The target is an AAA-ATPase-like domain-containing protein from Lachnospiraceae.

Target sequence: MLRSSAQSGKGYSDILILIRSVSMGIVVELKYSESRNLEAACLQALAQIEEKNYADQLIEEDMTTILKYGIACRRNTCMVKMAERTKQ

Starting minibinder sequence: MVDVEARIRSSRFPPEEIVAVIYRILRESVDEDSITLDVEIVDEDGRRLRRRFTAEELRRIEQSVNVL

The two are predicted to dock like this:
């Protein structure tokens, strides 16, 4: 059960996108922000992807191109930031 | 045309802004004119909810959200 406070940390984490025709996987971490500084929230989301190894499932499913996106939304506005690609 | 699947861990289906963001990411990542998106929600109880979005639906949804 979700709490009413933003401190719960629950939401739409673990968004995985698979495009099997080209073996591309995309991991997305999305945060709802109370601050107008959406860029900082995007960077926090990207850091969480690395900290929690969210991309590991895509590697297990044989994705060869992996993209990582941190997203921050406030009201009806969302900011999108892509991290460096994982190659080799 | 390319078929895309998205998996989301959540207790509820995502609102349109999340779909719009997924579509923006896809347009940046795939050089294809037509995308269809199949979204699957898996909750803690293992219950699965699915919805398919056509390219027309995705374009309409994108217009409703300001994605930077």
């Amino acid at each position: 059960m979700l709490r009413s406070s933003a401190q719960s940390g629950k939401g739409y984490s673990d968004i995985l996108i698979l495009i099997r025709s080209v073996s591309m996987g995309i991991v997305v971490e999305l945060k709802y922000s109370e601050s107008r500084n959406l860029e900082a929230a995007c960077l926090q989301a990207l850091a969480q992807i690395e900290e929690k190894n969210y991309a590991d499932q895509l590697i297990e499913e044989d994705m060869t191109t992996i993209l990582k996106y941190g997203i921050a939304c406030r009201r009806n506005t969302c900011m999108v930031k892509m991290a460096e690609r994982t190659k080799q | 045309m390319v078929d895309v699947e998205a998996r989301i861990r959540s207790s509820r289906f995502p609102p349109e802004e999340i779909v719009a963001v997924i579509y923006r990411i896809l347009r940046e990542s795939v050089d294809e004119d037509s995308i269809t998106l199949d979204v699957e929600i898996v909750d803690e109880d293992g219950r699965r909810l699915r919805r398919r979005f056509t390219a027309e639906e995705l374009r309409r949804i994108e217009q409703s959200v300001n994605v930077l």

All structures and outcomes here are computed predictions, untested by experiment.

## Candidate 1: Pro15, Glu28, Leu68

Q: What happens with asparagine in place of the binder's Pro15, valine in place of Glu28 and phenylalanine in place of Leu68? Pro15 has no stable contact, Glu28 hydrogen-bonds to target Tyr69, and Leu68 lies along target Thr77, Cys78 and Met79.

A: Predicted binding is far weaker, and the binder cannot be placed reliably. No single edit can be blamed. The starting design remains the current lead.

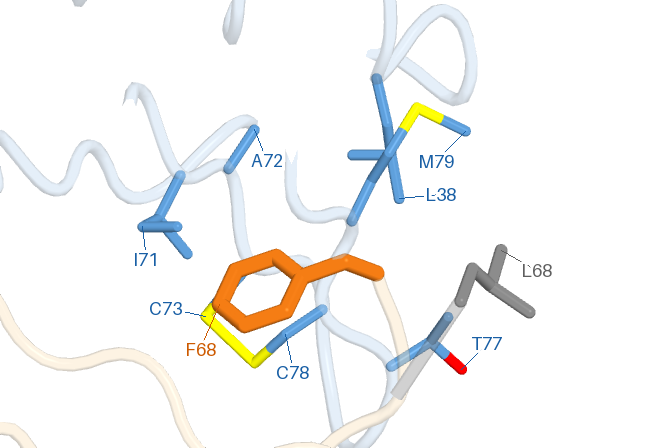
Phenylalanine (orange) in place of binder Leu68 (gray), with target residues including Thr77, Cys78 and Met79 (blue). Dashes in these pictures mark polar contacts in a single prediction; only those that persist from model to model count as bonds in the text.

## Candidate 2: Ser11

Q: What about arginine in place of Ser11, a binder strand residue without a lasting target contact?

A: Predicted affinity is essentially unchanged. Arginine finds no steady partner either, which probably explains why, and the edit is not kept.

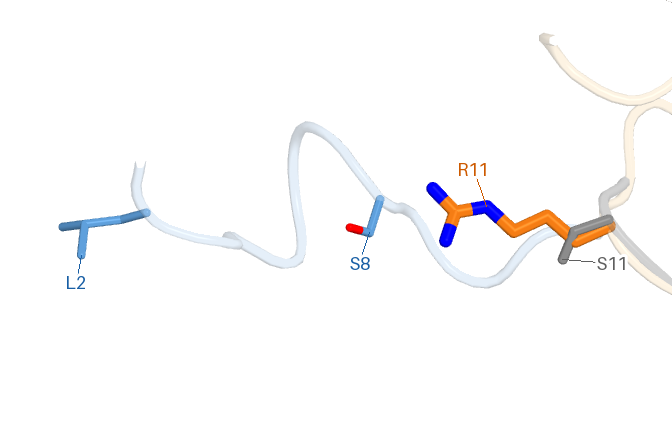
Arginine in place of binder Ser11, with target Leu2 and Ser8.

## Candidate 3: Ala6

Q: Ala6, on the same strand, grazes target Leu16 and Ile17. How does glutamate fare in its place?

A: The calculation strongly disfavors it and yields no dependable binding arrangement. A larger, charged group may fit poorly beside these hydrophobic residues.

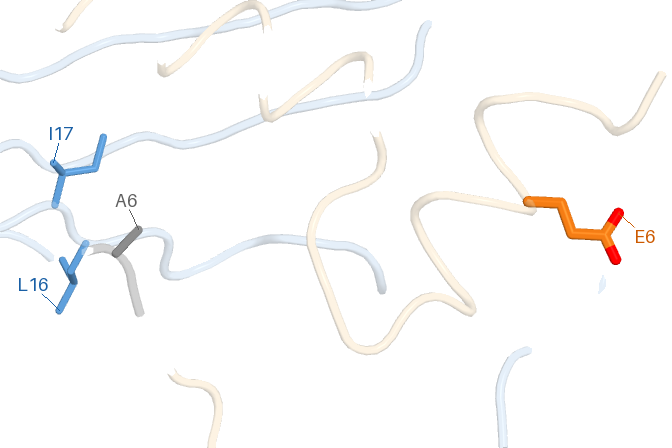
Glutamate in place of binder Ala6, overlaid on the current lead's pose beside target Leu16 and Ile17.

## Candidate 4: Ser10

Q: What does valine do in place of the binder strand's Ser10, which brushes target Tyr12?

A: Predicted affinity falls. Valine makes no consistent target contact, so this spot may prefer a small polar side chain.

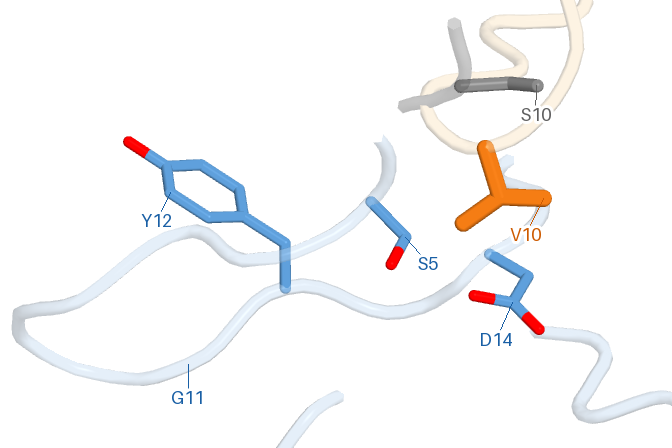
Valine in place of binder Ser10, with target Gly11, Tyr12 and Asp14.

## Candidate 5: Ser29

Q: Ser29, on the binder's first helix, just reaches target Met24, Ile26, Leu67 and Tyr69. What if tyrosine takes its place?

A: This candidate is predicted to bind more tightly and becomes the current lead. Tyrosine rests against those residues and hydrogen-bonds to target Tyr69, probably covering a hydrophobic patch that serine leaves open. Binder Ser11 also gains hydrogen bonds to target Tyr12.

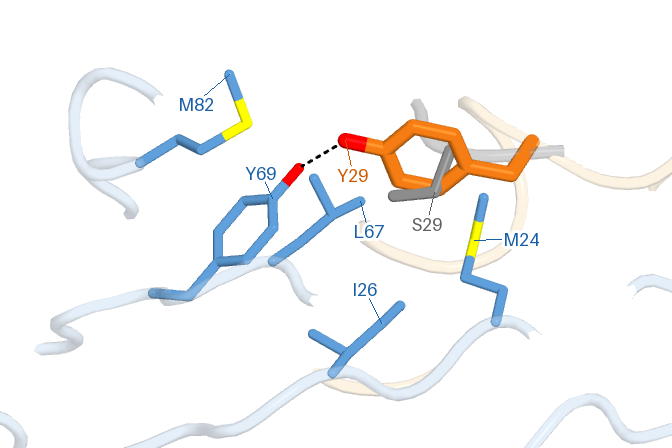
Tyrosine in place of binder Ser29, with target Met24, Ile26, Leu67 and Tyr69.

## Candidate 6: Val67

Q: How about isoleucine in place of Val67, in the binder's tail, which skims target Cys78 and Val80?

A: The predicted effect is neutral, and valine stays. Isoleucine touches the same residues just as lightly, so its extra carbon seems to add little.

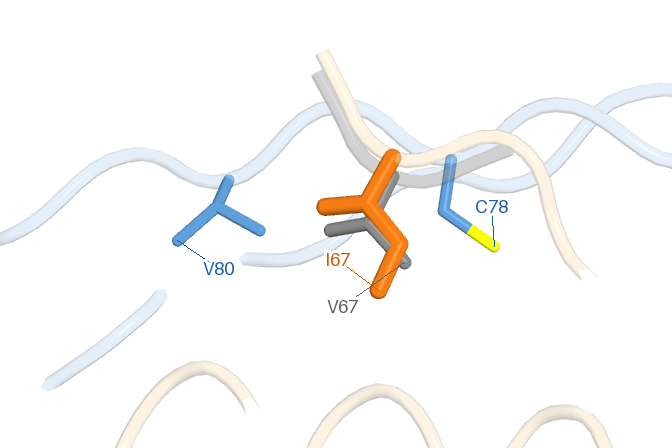
Isoleucine in place of binder Val67, with target Cys78 and Val80.

## Candidate 7: Arg12, Glu17, Leu68

Q: What follows from phenylalanine in place of binder Arg12, alanine in place of Glu17 and glycine in place of Leu68? Arg12 leans on target Tyr32 and Glu17 on target Cys78. Leu68 contacts target Thr77 and Met79 and makes backbone hydrogen bonds to target Cys78 and Val80.

A: Predicted binding is about the same, so the current lead stands. Phe12 meets target Gly11, while Ala17 and Gly68 largely disengage. Binder Phe13 settles against target Leu30, Lys31 and Tyr32, perhaps compensating.

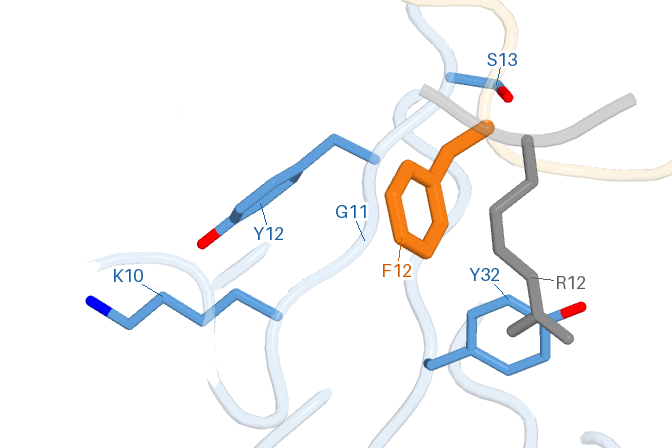
Phenylalanine in place of binder Arg12, with target Gly11, Tyr12 and Tyr32.

## Candidate 8: Glu5, Ile25, Glu44

Q: What about aspartate in place of binder Glu5, valine in place of Ile25 and arginine in place of Glu44? Glu5 pairs with target Leu18's backbone and forms a salt bridge with target Arg20. Ile25 presses against target Ile26 and Tyr69, and Glu44 grazes target Tyr12.

A: The candidate is predicted to bind more weakly. Asp5 and Val25 keep their partners, while Arg44 has no steady one. The shorter side chains may fit less snugly, but the contacts leave the cause unclear.

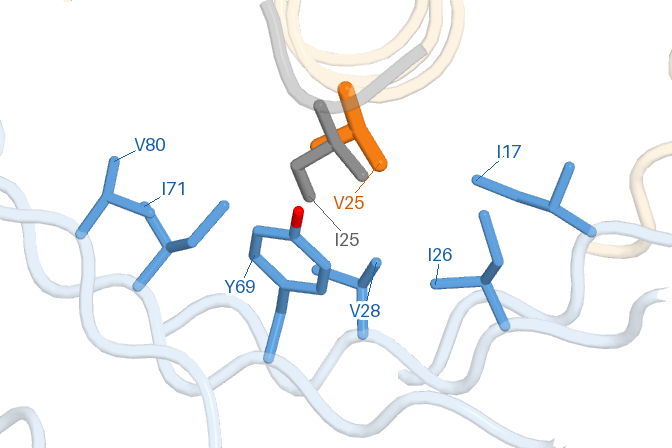
Valine in place of binder Ile25, with target Ile26, Val28 and Tyr69.

## Candidate 9: Val4, Arg12, Leu26

Q: How does the binder respond to methionine in place of both Val4 and Arg12, plus phenylalanine in place of Leu26? Val4 and Leu26 sit against target Ile19, and Arg12 against target Tyr32.

A: Predicted affinity falls sharply, with no trustworthy placement. Bulkier residues might crowd target Ile19, though the edits cannot be separated.

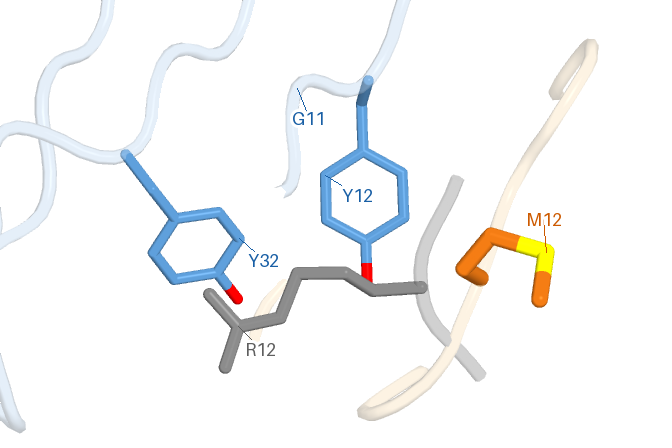
Methionine in place of binder Arg12, with target Gly11, Tyr12 and Tyr32.

## Candidate 10: Ile25

Q: Binder Ile25 contacts target Ile26 and Tyr69. What does asparagine do in its place?

A: The predicted effect is strongly negative, and no convincing complex emerges. Burying a polar amide on this hydrophobic surface is probably costly.

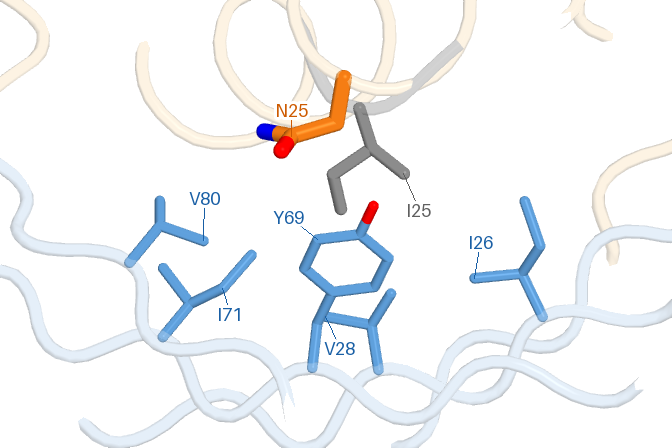
Asparagine in place of binder Ile25, with target Ile26, Val28 and Tyr69.

## Candidate 11: Ala6, Arg7, Leu68

Q: What comes of leucine in place of binder Ala6, phenylalanine in place of Arg7 and valine in place of Leu68? Ala6 brushes target Leu16 and Ile17, and Leu68 runs along target Thr77 to Val80. Arg7 pairs with target Leu16's backbone and forms a salt bridge with target Glu61, near the target's like-charged Arg20.

A: Predicted binding is much weaker. Leu6 makes only light contact, and Val68 keeps its backbone bonds. Phe7 lies against target Leu16 without the salt bridge, a plausible cause that this candidate alone cannot establish.

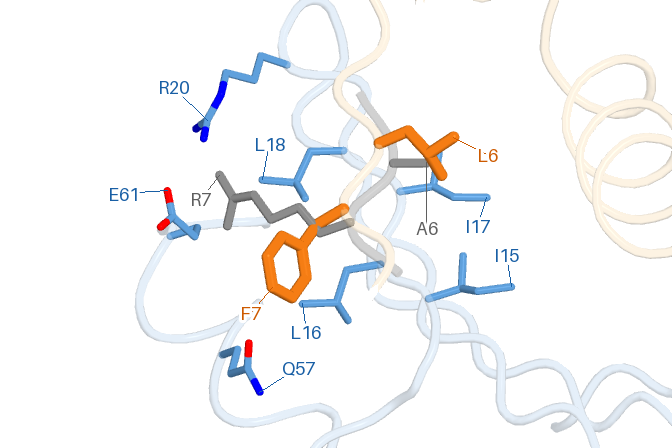
Phenylalanine in place of binder Arg7 and leucine in place of Ala6, with target Leu16, Ile17 and Glu61.

## Candidate 12: Arg7

Q: What if the only edit is phenylalanine in place of binder Arg7, the partner of target Leu16 and Glu61?

A: Again, predicted affinity falls steeply. Phe7 keeps the backbone bond and rests on target Leu18, but cannot pair with the charge of target Glu61. That salt bridge appears to outweigh any repulsion from target Arg20.

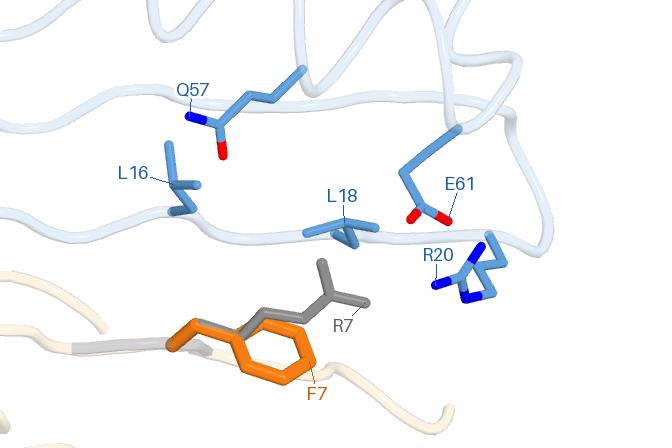
Phenylalanine in place of binder Arg7, with target Leu16, Leu18, Arg20 and Glu61.

## Candidate 13: Ala6, Arg9, Leu26

Q: How about threonine in place of binder Ala6, leucine in place of Arg9 and lysine in place of Leu26? Ala6 skims target Leu16 and Ile17, Arg9 pairs with target Asp14's backbone, and Leu26 contacts target Ile19.

A: This combination is heavily disfavored by the calculation. Thr6 touches only lightly, Leu9 keeps the backbone bond, and Lys26 shifts to target Ile17. Removing a positive charge near target Asp14 and adding one among hydrophobic residues could both contribute.

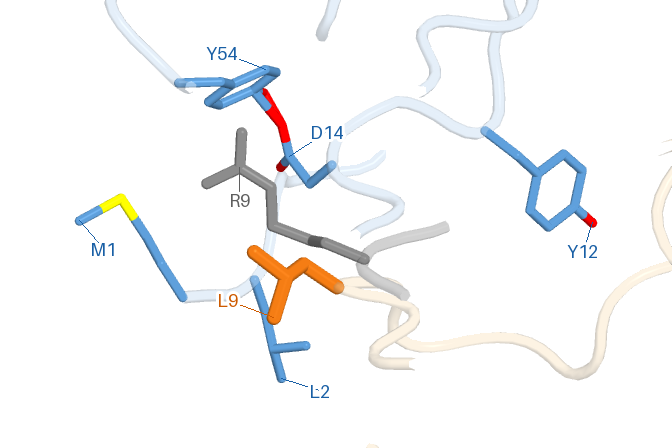
Leucine in place of binder Arg9, with target Tyr12, Asp14 and Tyr54.

## Candidate 14: Glu44

Q: Glu44, in a binder loop, just reaches target Tyr12. What does aspartate do in its place?

A: Predicted affinity holds about level, and the edit is not carried forward. Asp44 has no lasting target contact, suggesting a peripheral position.

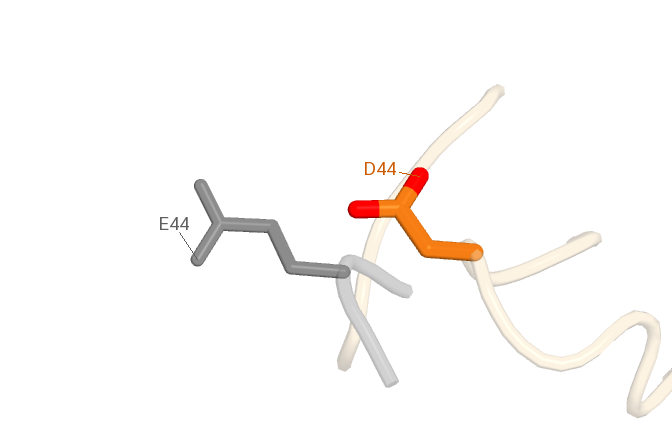
Aspartate in place of binder Glu44, with the earlier binder overlaid on the new pose and no target residue close enough to draw.

## Candidate 15: Ala6

Q: What about proline in place of binder Ala6, beside target Leu16 and Ile17?

A: The binder is predicted to bind far more weakly. Proline grazes the same residues, but binder Val4 loses its packing against target Ile19. Proline restricts the backbone and lacks an amide hydrogen, so it probably distorts the strand.

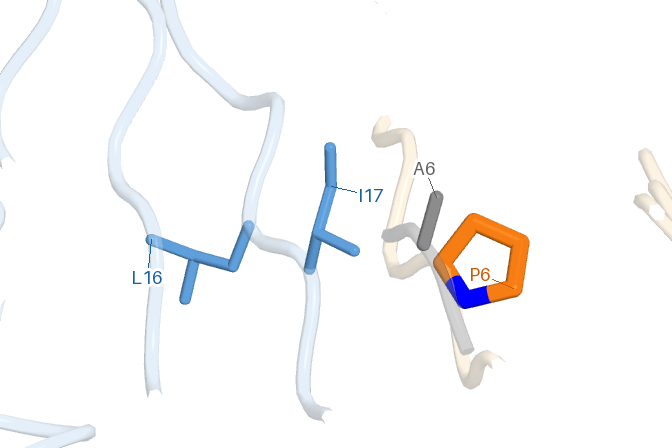
Proline in place of binder Ala6, with target Leu16 and Ile17.

## Candidate 16: Glu5, Ile18, Leu68

Q: What happens with aspartate in place of binder Glu5, asparagine in place of Ile18 and tyrosine in place of Leu68? Glu5 engages target Leu18 and Arg20, the helix residue Ile18 sits on target Ser13 and Ile15, and Leu68 follows target Thr77 to Val80.

A: The predicted effect is large and negative. Asp5 keeps its partners, Asn18 retains only target Ile15, and Tyr68 loses its packing against target Met79. A polar residue against target Ile15 may be costly, though that edit is not tested alone.

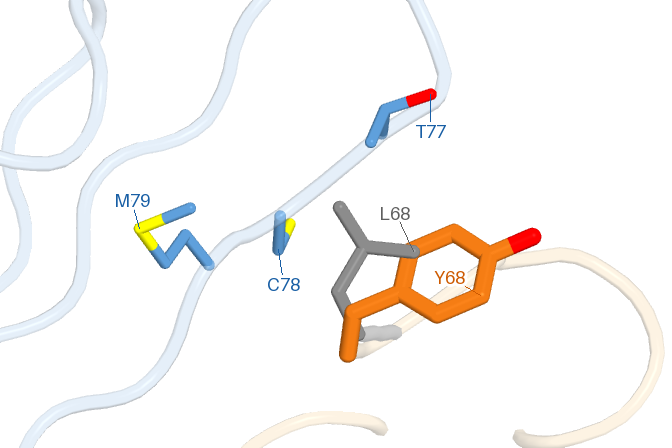
Tyrosine in place of binder Leu68, with target Thr77, Cys78 and Met79.

## Candidate 17: Arg12, Val21, Tyr29

Q: What results from asparagine in place of binder Arg12, phenylalanine in place of Val21 and lysine in place of Tyr29? Arg12 contacts target Tyr32, and the helix residue Val21 meets target Ile71 and Cys78. Tyr29 covers target Met24, Ile26, Leu67 and Tyr69.

A: Predicted binding is stronger, and all three edits enter the current lead. Asn12 makes only glancing contacts, Phe21 additionally reaches target Leu30 and Cys73, and Lys29 still lies against target Met24 and Leu67. Binder Phe13 gains contact with target Gly11, Tyr12 and Leu30. Fuller hydrophobic packing may explain the gain, but no edit can be credited individually.

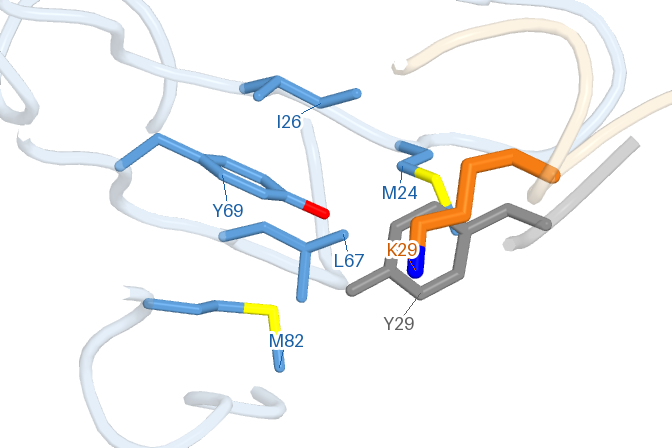
Lysine in place of binder Tyr29, with target Met24, Ile26, Leu67 and Tyr69.

## What this target wants

Candidate 17 is the best design by predicted affinity. Relative to the start, it has asparagine in place of Arg12, phenylalanine in place of Val21 and lysine in place of Ser29.

Final sequence: MVDVEARIRSSNFPPEEIVAFIYRILREKVDEDSITLDVEIVDEDGRRLRRRFTAEELRRIEQSVNVL

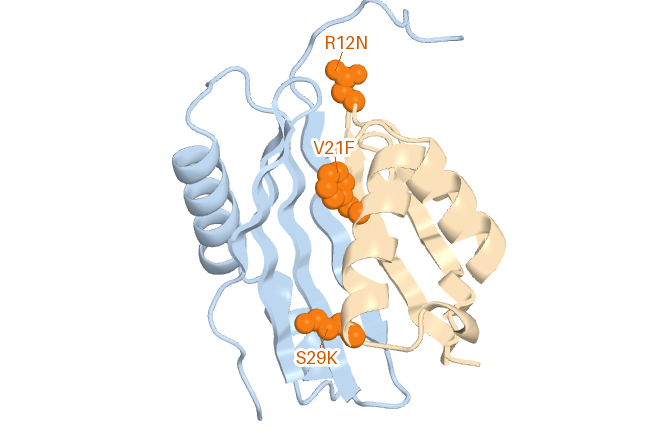
The final complex, with the target in pale blue, the binder in pale orange and side chains that differ from the start as orange spheres.

The predictions favor a binder strand whose Glu5, Arg7, Arg9 and Ser11 pair backbones with target Leu18, Leu16, Asp14 and Tyr12. Binder Arg7 supplies a positive charge for target Glu61, and binder Glu5 a negative one for target Arg20. Alanine is preferred at binder position 6, and serine over valine at 10.

They also favor a hydrophobic helix face, with binder Ile18, Phe21, Ile22, Ile25 and Leu26 covering the target's strands. Binder position 29 seems to benefit from a side chain long enough to lie against target Met24 and Leu67.

The calculation disfavors glutamate or proline at binder position 6, phenylalanine at 7 and asparagine at 25, each very costly on its own. Polar residues at 18 and 26 are suspect too, although that evidence comes only from combined edits.